# Side-chain swaps in a nanobody against a phosphocarrier protein

The target was a phosphocarrier protein from Bacillaceae.

Target sequence: MSFVKETVSRVTMTQPNIQSFIWMVHQYEADVFIHKNERKINGKSLLGLVAAFINSGDPITIITTGTDERELLEAVSAFFMGKTPSV

Starting nanobody, numbered sequentially along the chain: QVQLVESGGGLVQAGDSLRLSCAASGRDISNHLMGWFRQAPGKERERVASILFGGGSTDYADSVKGRFTISRDNAKRTLYLQMNTLKPEDTAVYYCAAISLEGDLYWGQGTQVTVSS

Computed backbone of the complex, before any changes:
């Protein structure tokens, strides 16, 4: 049904890396949500990400649902570990 | 709905410059994230440059930093890519893309850029 991962962000979302993140997740068919402090942030929403204020050290839960949910979870997880998206 | 149409591609020599344009029609794109992508034969599509709404924060692929400049003119609903010091490895179909605040993704049909040595 869904893939779920709890982790701690090693990156702070800034205007440049929000762009990289958004372009990356839109290469996948699956949906992605990021839970922070009981808030549910749509990972494909530009507005949602700008308003999320995810900082380095923040505990987050990544939830992916859809055809390529495992691949998307891996990509998003790597991003929050500090990997620069290839796309 | 948003439709994107690229123009300005062509055949040029190494070291030349080109300016690509992307005309947007339909809804206002001033609050959209805009980007340029390219796809060379046998390669995956790659992001070239990206520009955010508001203050115009930009992000570039390492391979084009210092040579390419992304810009936007919201009044004209147009995205630009100024490509200087072109190299044969820049040969590709170039695509304009937009993402709305809600997360809707739009692609243009592409324009061919060919750089001969």

All structures and outcomes described here came from computation, not from experiment.

## Met34→Tyr + Ala97→Trp + Leu105→Ser

In the binder's CDR3, Ala97 lay against target Trp23, while Leu105 grazed that residue and target His26. Met34, in CDR1, only brushed Trp23. Predicted binding after the three swaps was greatly reduced, and the starting design remained the parent sequence. No reliable binding pose emerged. A tryptophan may have been too bulky beside Trp23, although no swap was tested separately.

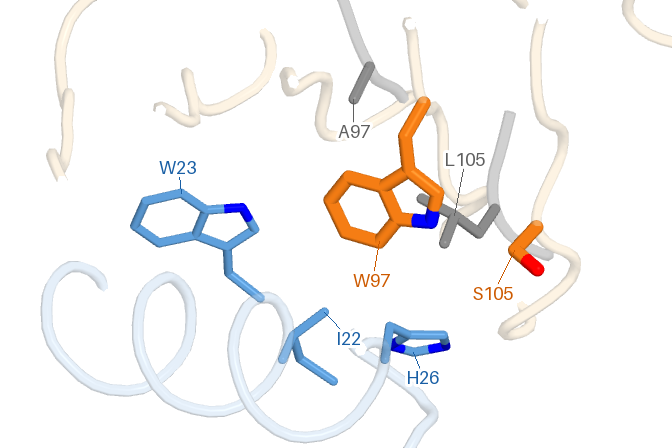
Ala97→Trp + Leu105→Ser near target Ile22, Trp23 and His26, with old side chains in gray, new ones in orange and target residues in blue. Here and below, any dashes link polar atoms that lie close in one sampled model; the discussion ignores those that don't recur across predictions.

## Leu33→Ile + Ser50→Leu + Ser57→Ile

Binder Leu33, in CDR1, rested on target Gln19, Ile22 and Trp23. In CDR2, Ser50 hydrogen-bonded to target Gln19 and Trp23, and Ser57 touched target Gln15 and shared a backbone hydrogen bond with Gln19. The variant was predicted to bind far less strongly and was dropped. It could not be placed with confidence. Leucine cannot reproduce the side-chain bonds of Ser50, which offers one possible explanation.

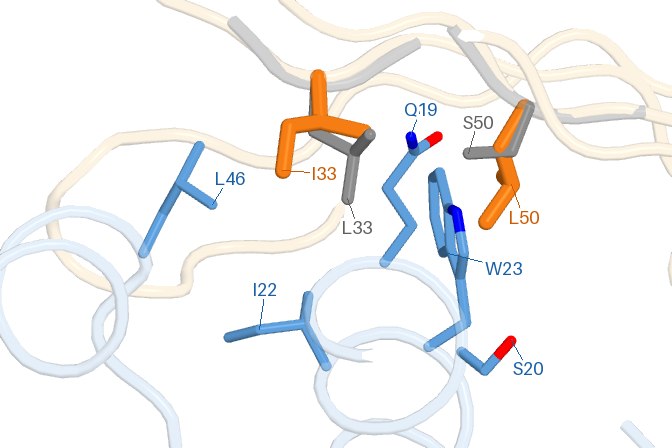
Leu33→Ile + Ser50→Leu laid onto the parent pose, near target Gln19, Ile22 and Trp23.

## Gly35→Leu

Binder Gly35, in CDR1, made only glancing contact with target Trp23. Its swap to leucine was classed as sharply lowering predicted affinity, and glycine stayed. The model gave no dependable complex. The absence of a side chain here probably left room for the target's indole ring or for the binder's own packing.

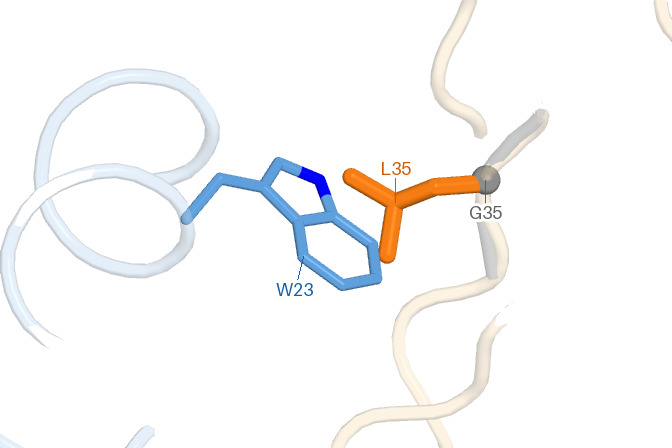
Gly35→Leu laid onto the parent pose, beside target Trp23.

## Leu33→Lys

This swap replaced the binder leucine lying against target Gln19, Ile22 and Trp23. There was reason to expect much weaker binding, and leucine was retained. No convincing pose was found. Burying a charged amine beside the nonpolar Ile22 and Trp23 would plausibly cost hydration without supplying a compensating partner.

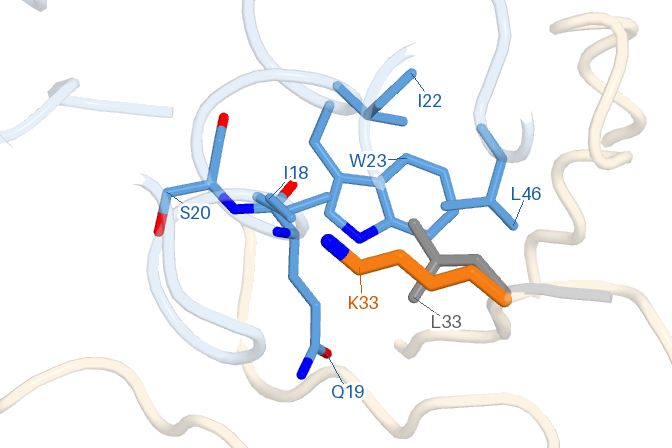
Leu33→Lys superimposed on the parent pose, near target Gln19, Ile22 and Trp23.

## Ser50→Ala

Binder Ser50 formed hydrogen bonds with target Gln19 and Trp23. With alanine there, modelled engagement was reduced relative to the parent sequence, which was kept. Alanine only skimmed both partners, and a backbone bond to Gln19 shifted from binder Ser57 to Leu52. Loss of the hydroxyl and its bonds was the likely cause.

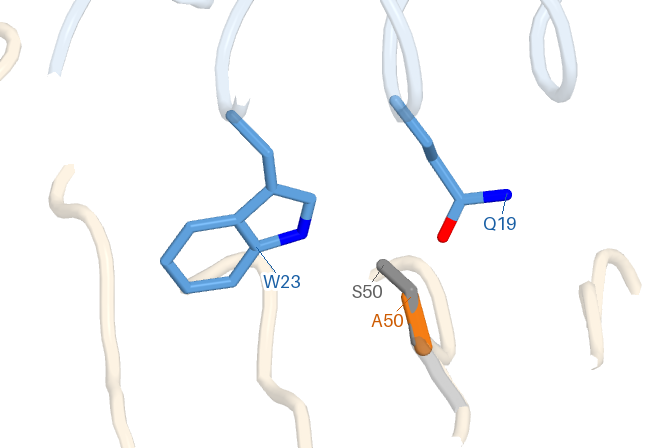
Ser50→Ala beside target Gln19 and Trp23.

## Ser57→Asp + Ile99→Gly

Binder Ser57 contacted target Gln15 and Gln19, while Ile99, in CDR3, spanned target Ile22, Trp23 and His26. The variant was computed to be a much looser binder and was set aside. Its placement was uncertain. Glycine removed a substantial nonpolar side chain, but the new charge at position 57 may also have contributed.

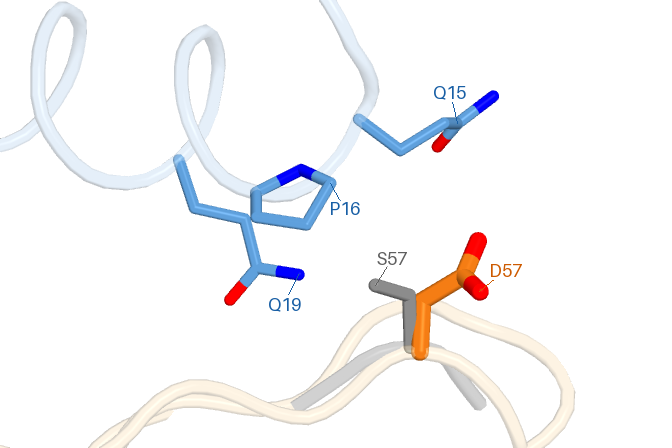
Ser57→Asp near target Gln15, Pro16 and Gln19.

## Gly35→Arg + Leu52→Pro + Glu102→Gly

Binder Gly35 bordered target Trp23, and Leu52, in CDR2, leaned on target Gln15, Gln19 and Leu46. Glu102, in CDR3, had no steady partner on the target. Predicted binding after these swaps fell steeply, and none was kept. No trustworthy pose resulted. Arginine could have crowded Trp23, and proline could have distorted CDR2.

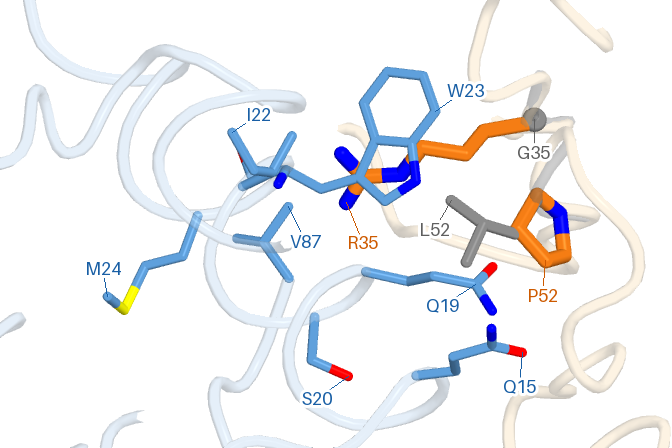
Gly35→Arg + Leu52→Pro laid onto the parent pose, near target Gln15, Gln19 and Trp23.

## Ile29→Val + Ser50→Asp + Leu52→Phe

Binder Ile29, in CDR1, made no lasting target contact. Ser50 bonded to target Gln19 and Trp23, and Leu52 met target Gln15, Gln19 and Leu46. The variant was predicted to bind more strongly and became the parent sequence.

Val29 stayed out of the interface. Asp50 preserved both hydrogen bonds and added packing against Trp23, while Phe52 kept leucine's partners and also reached target Ile18 and Val50. Fuller packing may have outweighed the hydrogen bonds lost elsewhere, from binder Arg47 and Asp59 to target Ser20 and from binder Ile51 to target Gln19. This variant alone could not apportion the gain.

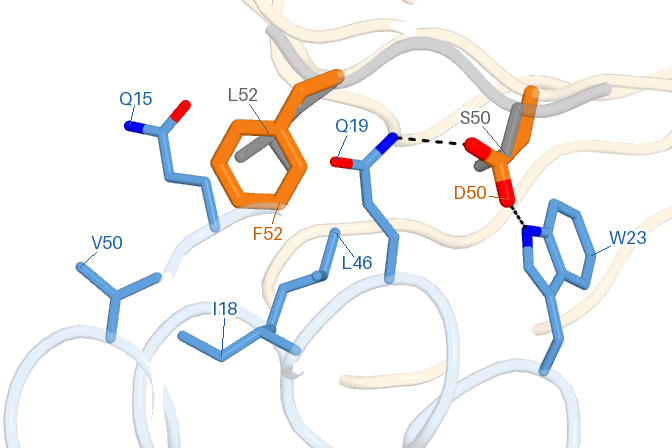
Ser50→Asp + Leu52→Phe among target Gln15, Ile18, Gln19, Trp23, Leu46 and Val50.

## Asn31→Asp

Binder Asn31, in CDR1, lightly touched target Leu46. The aspartate variant was rated as strongly lowering predicted affinity and was discarded. Aspartate made the same faint contact, so the contacts did not explain the result.

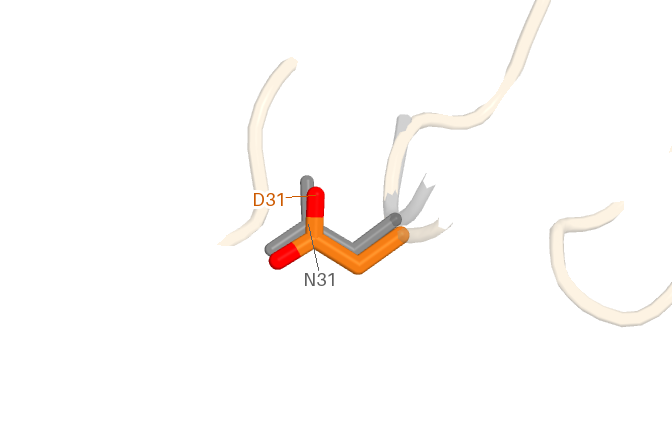
Asn31→Asp, with no target residue close enough to be drawn.

## Asp59→Tyr

By now binder Asp59, in CDR2, only grazed target Gln19 and Ser20. There was reason to expect stronger binding with tyrosine, and the swap entered the parent sequence. Tyr59 itself scarcely met Gln19. However, binder Arg47 regained its bond to target Ser20, and binder Ser57 added a backbone bond to target Gln15 and contact with Pro16. The benefit therefore seemed indirect, perhaps arising from a better seating of neighbouring residues.

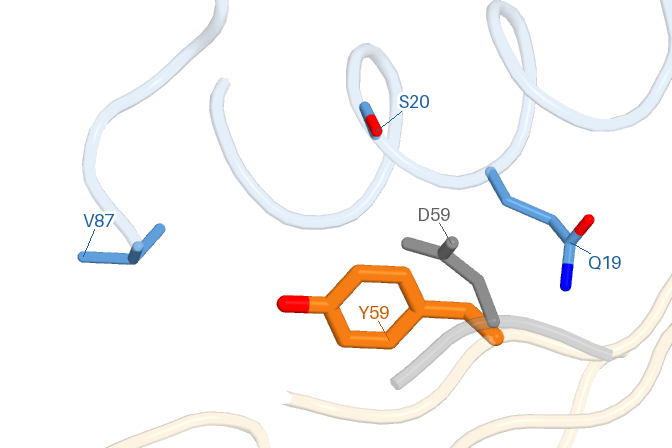
Asp59→Tyr near target Gln19, Ser20 and Val87.

## Ser57→Pro

Binder Ser57 now had backbone hydrogen bonds with target Gln15 and Gln19, a further bond to Gln19, and packing against Gln15 and Pro16. Proline greatly reduced modelled engagement and was not adopted. It retained only the packing against Gln15, and binder Phe52 lost target Ile18 and Val50. Lacking both a hydroxyl and an amide hydrogen, proline probably could not sustain the network that positioned CDR2.

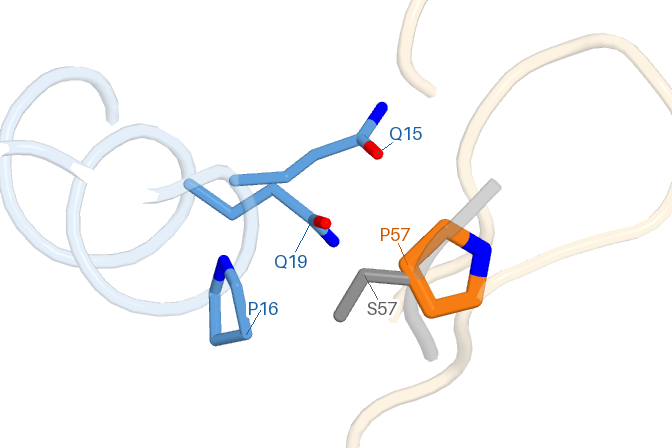
Ser57→Pro beside target Gln15, Pro16 and Gln19.

## Ser57→Asp

The same binder serine, engaged with target Gln15, Pro16 and Gln19, was exchanged for aspartate. The computed result was a far looser binder, so serine stayed. Asp57 touched and hydrogen-bonded to Gln15, but the backbone bonds and the links to Pro16 and Gln19 disappeared. Binder Phe52 again lost target Ile18 and Val50. Polarity alone was evidently insufficient at a site that seemed to suit a small, neutral hydroxyl.

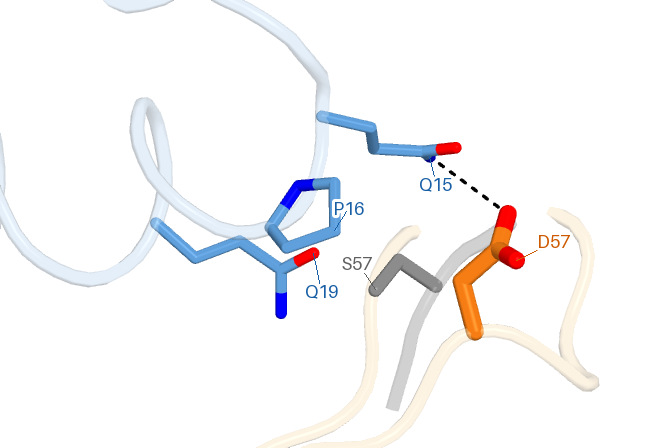
Ser57→Asp beside target Gln15, Pro16 and Gln19.

## Phe52→Arg + Leu105→Pro

Binder Phe52 covered target Gln15, Ile18, Gln19, Leu46 and Val50, and binder Leu105 rested on target His26. The pair of swaps was classed as severely lowering predicted affinity and was rejected. Arg52 kept only Gln15, whereas Pro105 still met His26. Binder Ser57 lost its hold on target Gln15 and Pro16, although binder Arg45 gained a bond to target Gln27. The pattern suggested a poor match between arginine and a largely nonpolar patch, without excluding a role for proline.

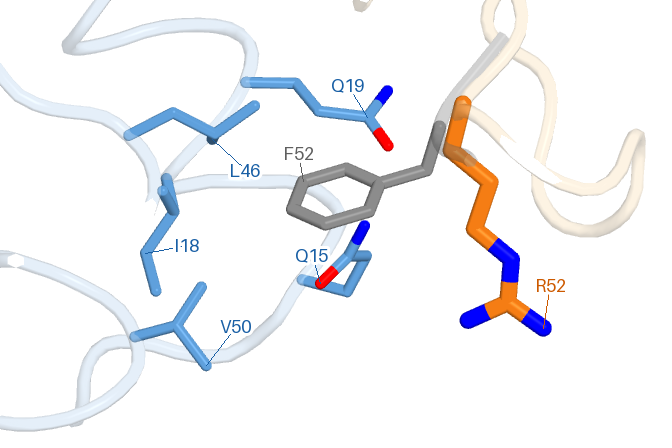
Phe52→Arg among target Gln15, Ile18, Gln19, Leu46 and Val50.

## Ile51→Phe + Tyr59→Ser + Ser100→Met

In the binder's CDR2, Ile51 and Tyr59 brushed target Gln19, while Ser100, in CDR3, brushed target Leu46. The swaps were expected to make binding much weaker, and the parent sequence stood. With no reliable pose, the cause remained open, though these lightly engaged residues may have helped to shape the loops.

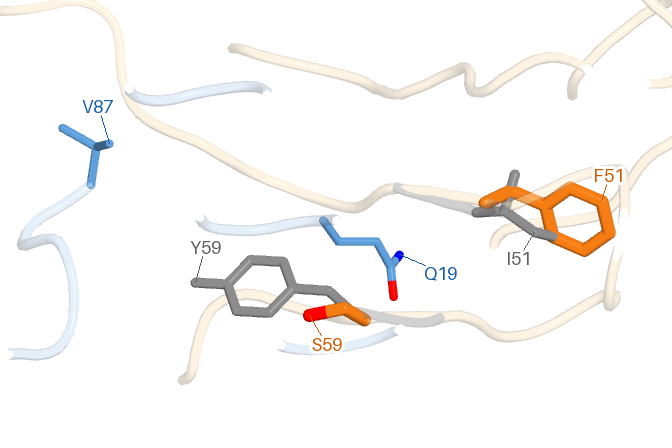
Ile51→Phe + Tyr59→Ser laid onto the parent pose, near target Gln19 and Val87.

## Ile51→Tyr

Binder Ile51, in marginal contact with target Gln19, was next changed alone. Modelled engagement dropped far below that of the parent sequence, and the swap was abandoned. Tyr51 had no steady target contact, and its neighbour Phe52 lost target Ile18, Gln19 and Val50. A bulky ring at position 51 probably disturbed the way CDR2 presented Phe52.

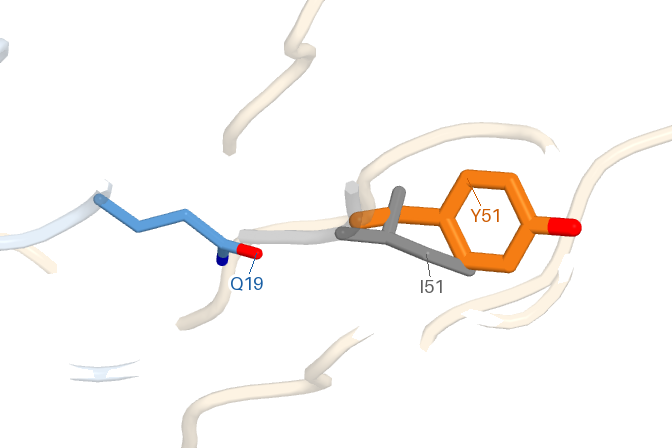
Ile51→Tyr near target Gln19.

## Leu33→Phe + Phe52→Tyr

Binder Leu33 sat against target Gln19 and Trp23, and Phe52 against the patch that included target Ile18, Leu46 and Val50. The variant was predicted to be much looser than the parent sequence and was not carried forward. No credible complex emerged. Extra bulk at position 33 or a buried hydroxyl at position 52 could each have been responsible.

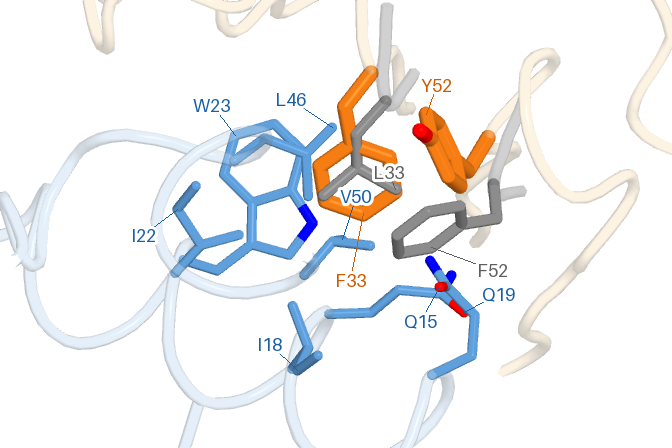
Leu33→Phe + Phe52→Tyr near target Ile18, Gln19, Trp23, Leu46 and Val50.

## Ile51→Ser + Tyr59→Arg

Binder Ile51 and Tyr59 each made only slight contact with target Gln19. Predicted binding after the two swaps was improved, and both joined the parent sequence. Ser51 remained peripheral, but Arg59 lay along target Pro16 and Gln19 and hydrogen-bonded to Ser20. Binder Arg47 gave up its own bond to Ser20 and its contact with target Trp23. Arginine's long stem and polar tip plausibly suited this stretch of helix, though the smaller residue at position 51 may also have helped.

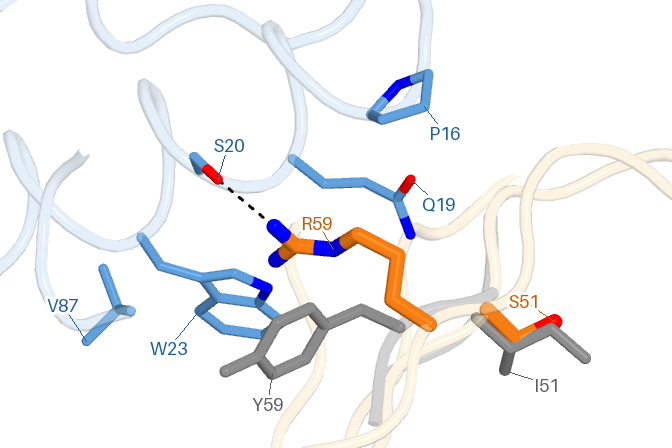
Ile51→Ser + Tyr59→Arg near target Pro16, Gln19 and Ser20.

## Asp50→Ser

Binder Asp50 both bonded to and pressed against target Gln19 and Trp23, and this swap restored the original serine. The variant was predicted to bind less strongly, so aspartate was kept. Serine preserved both hydrogen bonds but lost the packing against Trp23, which binder Arg47 touched once more. The reversal isolated a benefit of aspartate in this background, probably its closer fit to the indole ring.

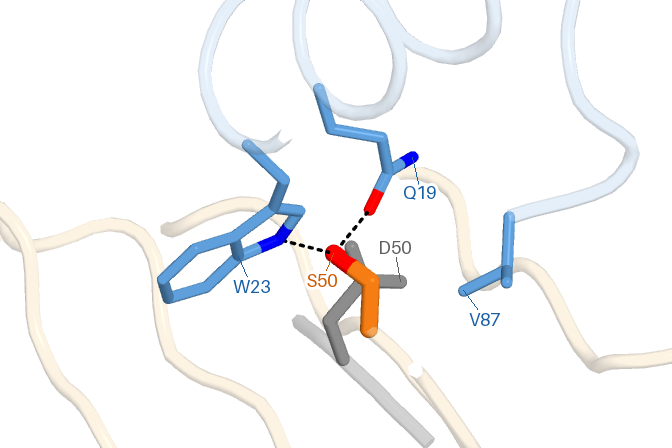
Asp50→Ser near target Gln19, Trp23 and Val87.

## The resulting design

The best design overall carried Ile29→Val + Ser50→Asp + Ile51→Ser + Leu52→Phe + Asp59→Arg relative to the start. It was predicted to bind far better than the starting nanobody, and its interface was modelled with confidence.

Final sequence: QVQLVESGGGLVQAGDSLRLSCAASGRDVSNHLMGWFRQAPGKERERVADSFFGGGSTRYADSVKGRFTISRDNAKRTLYLQMNTLKPEDTAVYYCAAISLEGDLYWGQGTQVTVSS

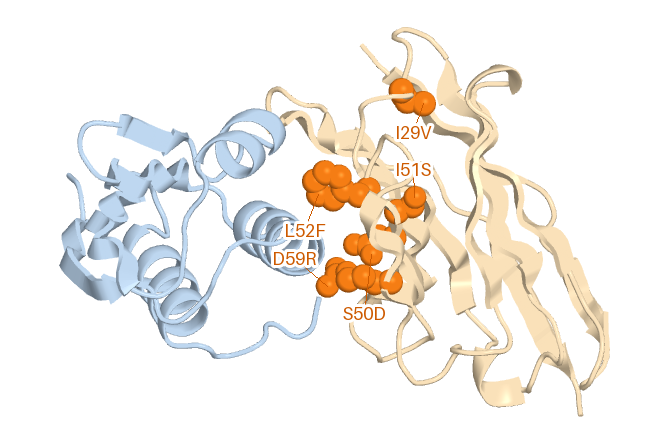
The whole final complex, with the target in pale blue, the binder in pale orange and side chains that differ from the start as orange spheres.

## What this target wants from a binder

The predictions favored a binder fitted closely around target Gln19 and Trp23. Binder position 50 was best served by a short side chain that hydrogen-bonded to both, with aspartate preferred to serine and serine to alanine. Nonpolar binder residues Leu33, Phe37, Ala97 and Ile99 surrounded Trp23, and glycine was favored at nearby position 35.

In CDR2, the favored arrangement placed Phe52 on target Ile18, Leu46 and Val50, and the small, neutral Ser57 against target Gln15 and Gln19. Arg59 reached target Ser20. Both Phe52 and Arg59 arrived with other swaps, so their individual value remained an inference. In CDR3, Leu101, which was never varied, paired its backbone with that of target Leu46 and Leu47, while binder Gly103 and Leu105 met target His26.

Single swaps in the binder argued against lysine at 33, leucine at 35, tyrosine at 51, proline or aspartate at 57 and, for no evident reason, aspartate at 31. Positions 31, 35 and 51 hardly touched the target, so light contact was no assurance that a residue could be changed without a large loss of predicted affinity.